# A nanobody against an Smr domain-containing protein

A glutamine stands out from a helical stretch of leucines, valine and proline, a polar side chain in greasy surroundings. It belongs to our target, an Smr domain-containing protein from Eubacteriales. The binder is a nanobody with three variable loops, CDR1, CDR2 and CDR3. Every structure and binding effect here is computed, and none has been measured.

Target sequence: MINRMDRVKRYGLDLSVDIHGMRAYAARCLLVQLLPLAARDRDAKVLIVIHGFHSGTVLRDMVRKELKSPFIKERRPGMTDGQTILVLNKKKQGPYL

Starting nanobody: QVQLVESGGGLVQAGGSLRLSCAASGYPRNRLFMGWFRQAPGKEREGVAAMLFAFGLMLYADSVKGRFTISRDKGKNTVYLQMDSLKPEDTATYYCAAFTQDPNGDYSEHWGQGTQVTVSS

Residues are numbered sequentially along each chain, without an antibody numbering scheme, which makes that glutamine target Q33. Edits always refer to the binder. Each candidate is built from and compared with the reference, the best design so far. We begin with the starting nanobody, which has no reliably modelled pose on the target.

## CDR1 and CDR2

Candidate 1. Does F33→P/L52→Y improve predicted binding, or is it a liability?

Prediction: It's a liability. Proline removes an aromatic ring from CDR1 and constrains the backbone, while tyrosine adds bulk to CDR2. Neither design docks convincingly, so contacts cannot explain the loss or assign it to one edit. The reference stays.

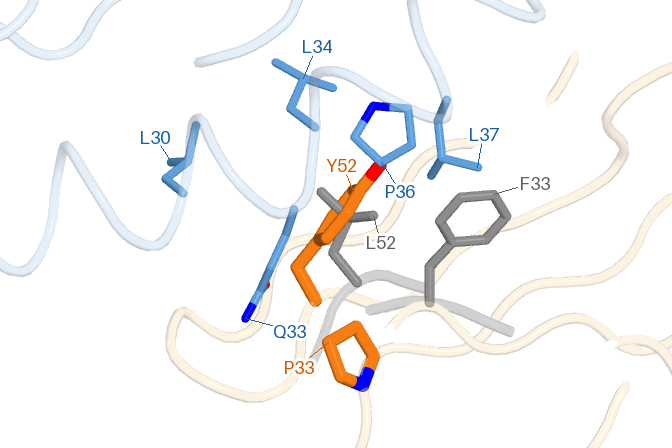
F33→P/L52→Y with target L30, Q33, L34, P36 and L37; in close-ups, old side chains are gray, new ones orange and target residues blue. The close-ups each come from a single predicted structure, whose polar contacts are dashed; the description keeps to bonds found in a majority of the models.

Candidate 2. Consider L32→H. Does it raise, lower, or preserve predicted binding?

Prediction: Preserves it. A polar ring replaces a hydrophobic side chain in CDR1, but the pose remains unsettled, so we learn little about this position. The edit is not kept.

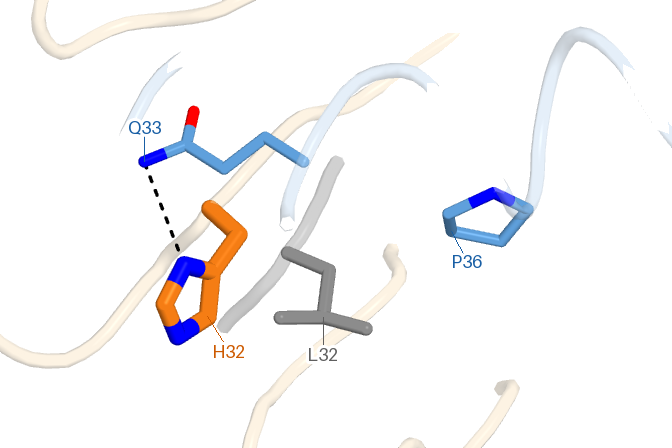
L32→H with target Q33 and P36.

Candidate 3. Does F53→L/G56→M hurt the nanobody's modelled binding?

Prediction: No, binding is essentially unchanged. The CDR2 residues can now be placed, but L53 only grazes target Q33 and M56 only brushes target R4. Such light contact probably adds little, and both edits are dropped.

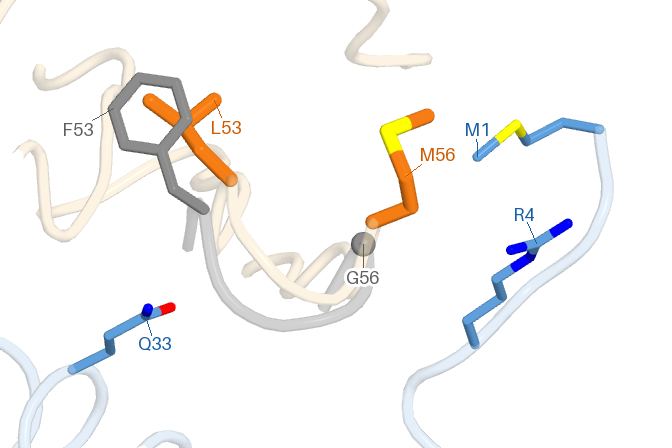
F53→L/G56→M with target M1, R4 and Q33.

Candidate 4. Choose one label for A54→Q/L57→I: beneficial, detrimental, or neutral.

Prediction: Beneficial. Where the reference has no dependable pose, CDR2 now makes specific contacts. Binder Q54 hydrogen-bonds to target Q33, and binder I57 packs against V8 on a target strand. Amide meets amide and hydrocarbon meets hydrocarbon, so either edit could contribute. Both enter the new reference.

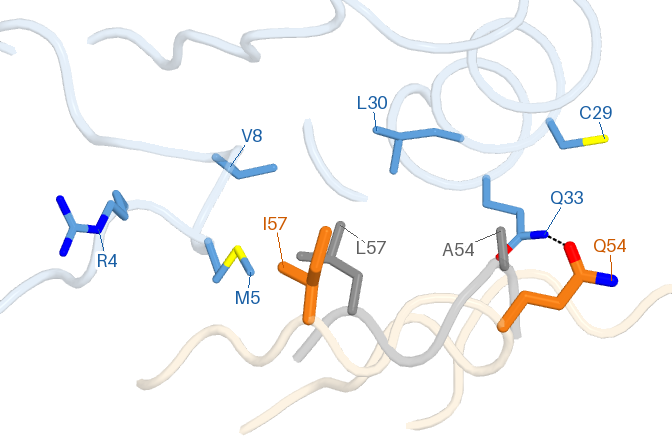
A54→Q/L57→I with target V8, C29, L30 and Q33.

## Along the target helix

Candidate 5. Is E109→D a help to predicted binding, or a liability?

Prediction: It helps. Both glutamate and aspartate at this CDR3 position form a salt bridge with target R40. With the shorter aspartate, binder F33 also packs against R40, and the backbone of binder Q54 gains a hydrogen bond to target Q33. The shorter link may seat the nanobody more snugly along the helix. D109 is carried forward.

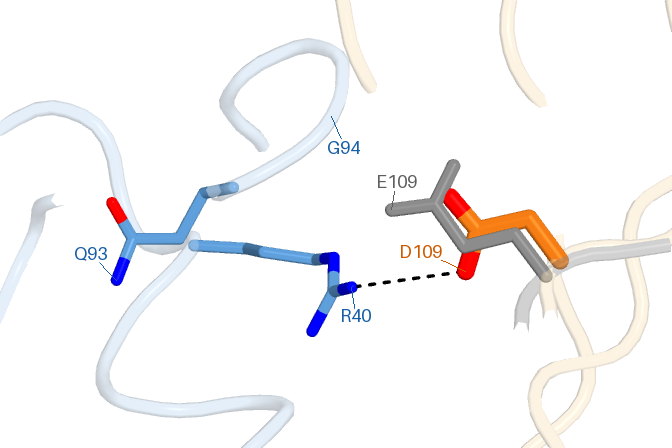
E109→D with target R40, Q93 and G94.

Candidate 6. Consider F99→L. Is predicted binding raised, lowered, or preserved?

Prediction: Lowered. In CDR3, F99 lies against target R40, whereas leucine packs on target P36 and the pose shifts. Binder R45 picks up target Q93, but binder L32, I57 and M58 lose their packing on target P36, V8 and M5, respectively. The broad ring seems to support the nanobody's orientation in a way leucine cannot. F99 stays.

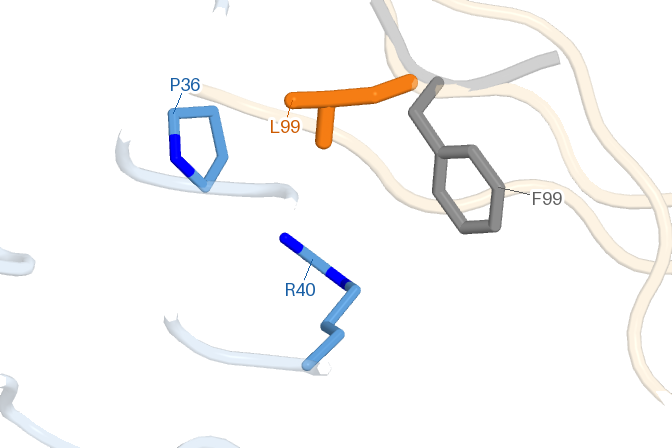
F99→L with target P36 and R40.

Candidate 7. Does F55→S hurt modelled binding?

Prediction: Yes, it hurts. In CDR2, F55 covers target C29, L30 and Q33, and its backbone hydrogen-bonds to target R4. Serine makes only glancing contact with L30 and Q33, and binder F33 also loses its packing on target R40. A small polar group probably leaves this largely nonpolar patch uncovered. The reference keeps F55.

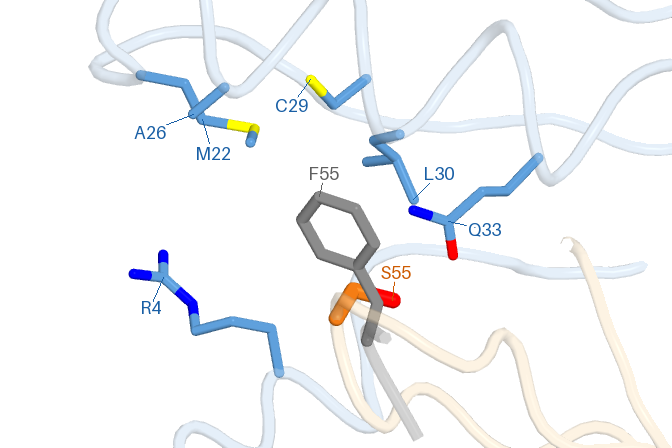
F55→S with target R4, C29, L30 and Q33.

Candidate 8. Which label fits Y107→K/D109→N: beneficial, detrimental, or neutral?

Prediction: Strongly detrimental. In the reference, binder Y107 packs on the target loop residues P70 and F71, while D109 pairs with target R40. The candidate has no trustworthy pose at all. It gives up an aromatic ring and a negative charge, and adds a positive charge to a loop that faces arginine. Any of these could matter, and both edits are discarded.

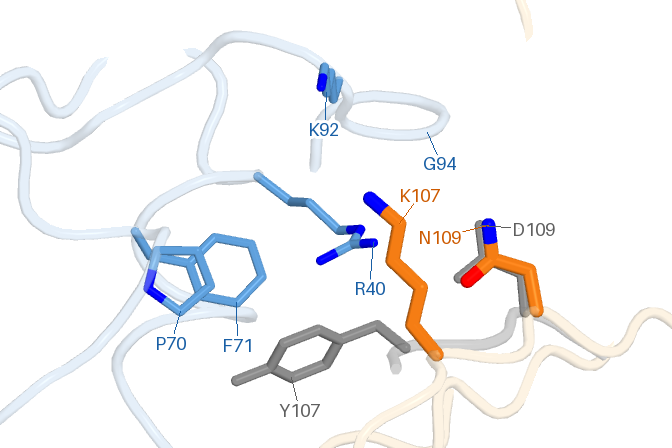
Y107→K/D109→N, laid onto the reference's pose, with target R40, P70 and F71.

Candidate 9. Does F33→T/Q54→A improve predicted binding, or is it a liability?

Prediction: Neither; it's neutral. Binder F33 spans target P36, L37 and R40, whereas threonine keeps L37 and hydrogen-bonds to the backbone of target Q33. Alanine at binder position 54 loses the glutamine's hydrogen bonds to Q33.

The pose shifts, and binder L32, I57 and M58 lose their packing. In exchange, binder F99 reaches target L37, and binder Y107 packs on target V32 and hydrogen-bonds to its backbone. The new contacts apparently offset the lost ones, so an unchanged outcome can conceal a rearranged interface. The reference stands.

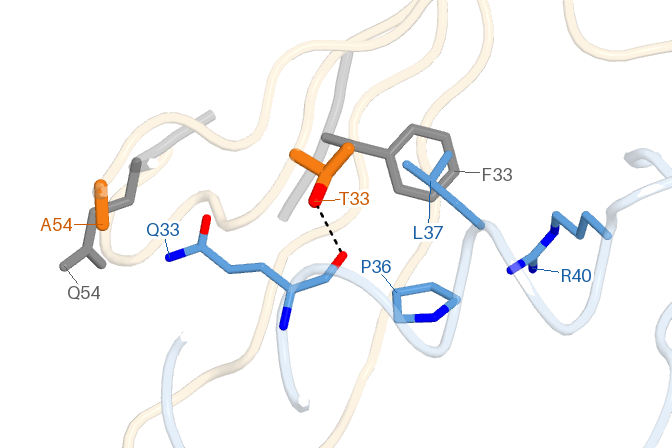
F33→T/Q54→A with target Q33, P36, L37 and R40.

## The CDR2 turn

Candidate 10. Consider G56→N. Does it raise, lower, or preserve predicted binding?

Prediction: Raises it greatly. Glycine lightly touches target M5, and asparagine just as lightly touches target R4. Elsewhere, binder L59 gains packing on target L15. These changes hardly explain so large an effect. Asparagine may steady the turn, since it tolerates many of glycine's backbone shapes while being less flexible, but that is conjecture. N56 joins the reference.

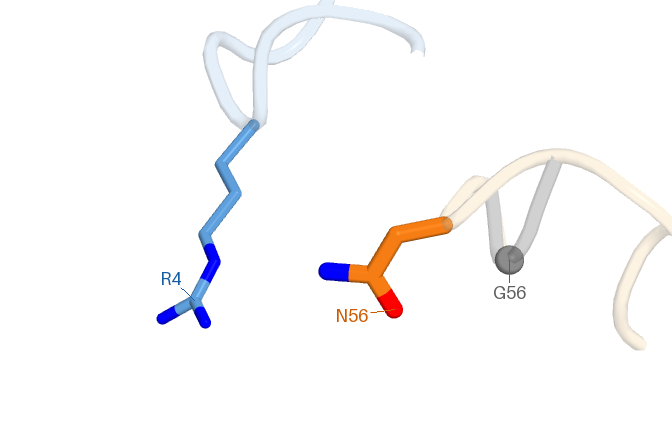
G56→N with target R4.

Candidate 11. Does R29→S/Q54→D hurt modelled binding?

Prediction: No, it helps. Binder position 29, in CDR1, has no lasting target contact before or after. D54 does what Q54 does, packing on target Q33 and hydrogen-bonding to it through both backbone and side chain. Nearby, binder L52 gains packing on target L30. Both edits make the nanobody less positive, which may suit a site with several arginines, although their effects cannot be separated. This candidate becomes the reference.

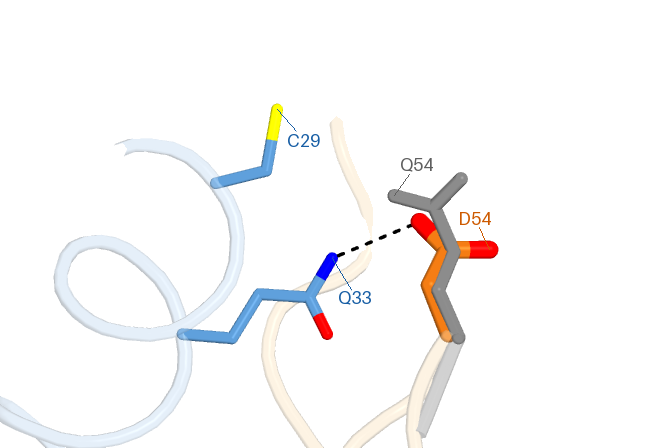
Q54→D with target C29 and Q33.

Candidate 12. Choose one label for D54→L: beneficial, detrimental, or neutral.

Prediction: Detrimental. Leucine retains the packing and backbone hydrogen bond to target Q33, but its side chain cannot hydrogen-bond. Binder L52 also loses target L30, and a new bond from the backbone of binder R31 to Q33 does not compensate. In this pose, a polar partner for Q33 appears preferable, though candidate 9 suggests a shifted pose can manage without one here. D54 stays.

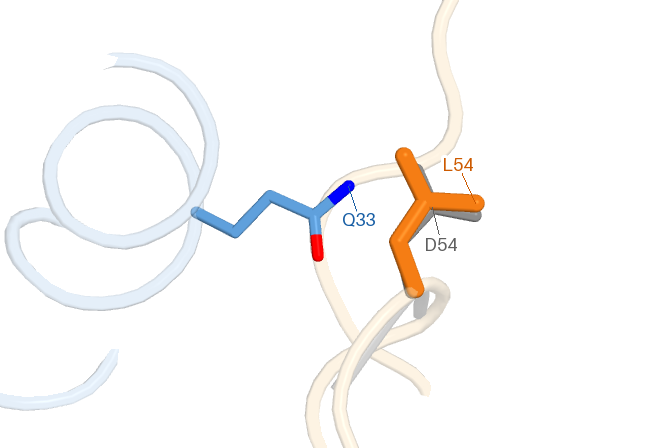
D54→L with target Q33.

Candidate 13. Does I57→W improve predicted binding, or is it a liability?

Prediction: It's a liability. Isoleucine packs on target V8 and L30. Tryptophan keeps V8 and reaches L15, L34 and L37, but gives up L30. Binder L52 loses L30 too, and binder L59 trades target L15 for the charged D41. Binder K65 moves away from the like-charged target R10, evidently too small a relief. The large ring probably displaces neighbours that already fit well, so I57 is retained.

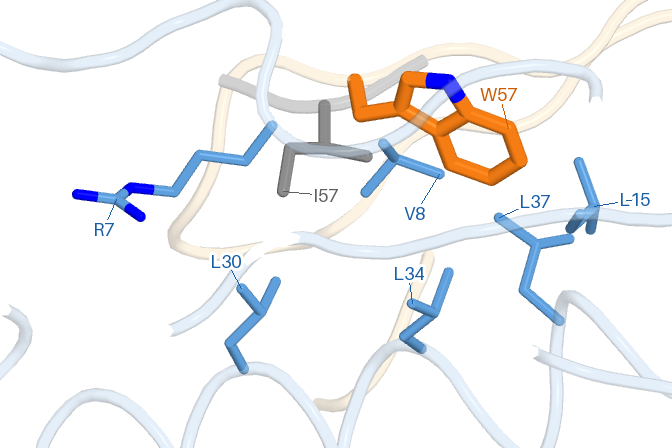
I57→W with target V8, L15, L30, L34 and L37.

## CDR1 and the base of CDR2

Candidate 14. Consider R31→T. Is predicted binding raised, lowered, or preserved?

Prediction: Preserved. Arginine and threonine both merely skim target Q33, consistent with a peripheral CDR1 position. Removing a positive charge is evidently no guarantee of a gain. The edit is not adopted.

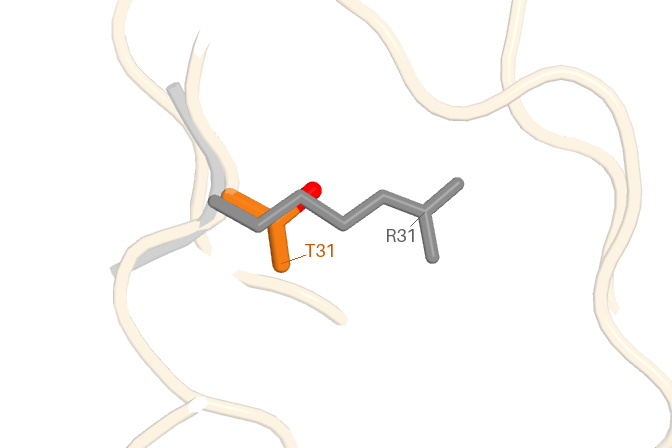
R31→T, with no target residue close enough to be drawn.

Candidate 15. Does F33→V/L52→A hurt modelled binding?

Prediction: Yes, severely. Valine keeps target P36 and L37 but falls short of R40. Binder L52 nestles among target L30, Q33, L34 and L37, whereas alanine scarcely reaches Q33 and L37. Binder A50 also loses target L37 and binder F99 loses target P36, although binder K65 again moves clear of target R10. Shrinking both side chains probably hollows out the hydrophobic centre of the interface. Neither edit is kept.

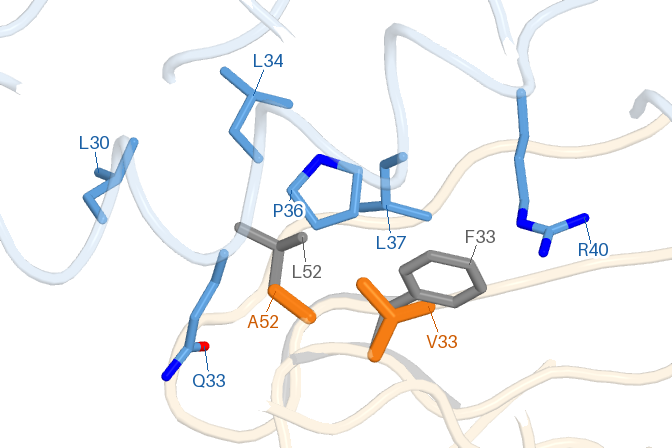
F33→V/L52→A with target L30, Q33, L34, P36, L37 and R40.

Candidate 16. Which label fits L52→A/S108→Y: beneficial, detrimental, or neutral?

Prediction: Detrimental. Alanine again gives up the leucine's packing on the helix. Binder A50 trades target L37 for L97, and binder L32 loses target Q33. Position 108 in CDR3 makes no steady contact as serine or tyrosine, so L52→A is the likelier cause, though it is never tried alone. The milder loss than in candidate 15 hints that F33→V adds a cost there. The reference holds.

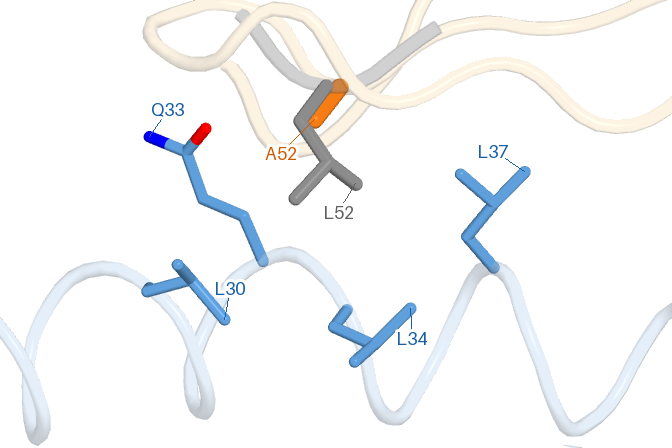
L52→A with target L30, Q33, L34 and L37.

## What this target wants

The best design overall is candidate 11, which differs from the start by R29→S/A54→D/G56→N/L57→I/E109→D. It has a confidently modelled interface and is predicted to bind far better than the starting nanobody.

Final nanobody: QVQLVESGGGLVQAGGSLRLSCAASGYPSNRLFMGWFRQAPGKEREGVAAMLFDFNIMLYADSVKGRFTISRDKGKNTVYLQMDSLKPEDTATYYCAAFTQDPNGDYSDHWGQGTQVTVSS

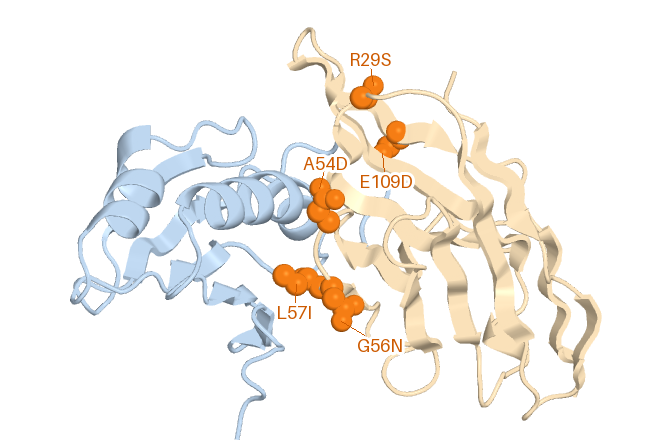
The whole final complex, with the target pale blue, the binder pale orange and side chains that differ from the start shown as orange spheres.

The predictions favor hydrophobic cover for the target helix from C29 to L37, supplied by binder L32, F33, L52 and F55. Beside it, medium-sized aliphatic residues at binder positions 57 and 59 suit target V8 and L15. Target Q33 is best met by a polar side chain at binder position 54, supported by backbone hydrogen bonds from positions 53 and 54. Asparagine is favored at position 56, for reasons the contacts leave open.

In CDR3, the predictions favor a short acidic residue at position 109 for target R40, and aromatic rings at 99 and 107 against target P36, P70 and F71. The framework contributes too, though no edit probes it. Binder F37, R45 and W111 pack on target P95, and binder G47 forms a backbone hydrogen bond with target Y96. Binder D62 and K65 remain near like charges, target D43 and R10.

The predictions argue against shrinking binder L52, F55 or F99, crowding position 57 with tryptophan, placing leucine at 54, or giving up the ring at 107 together with the charge at 109. They favor side chains sized to cover the helix without displacing their neighbours, with polar partners for target Q33 and R40.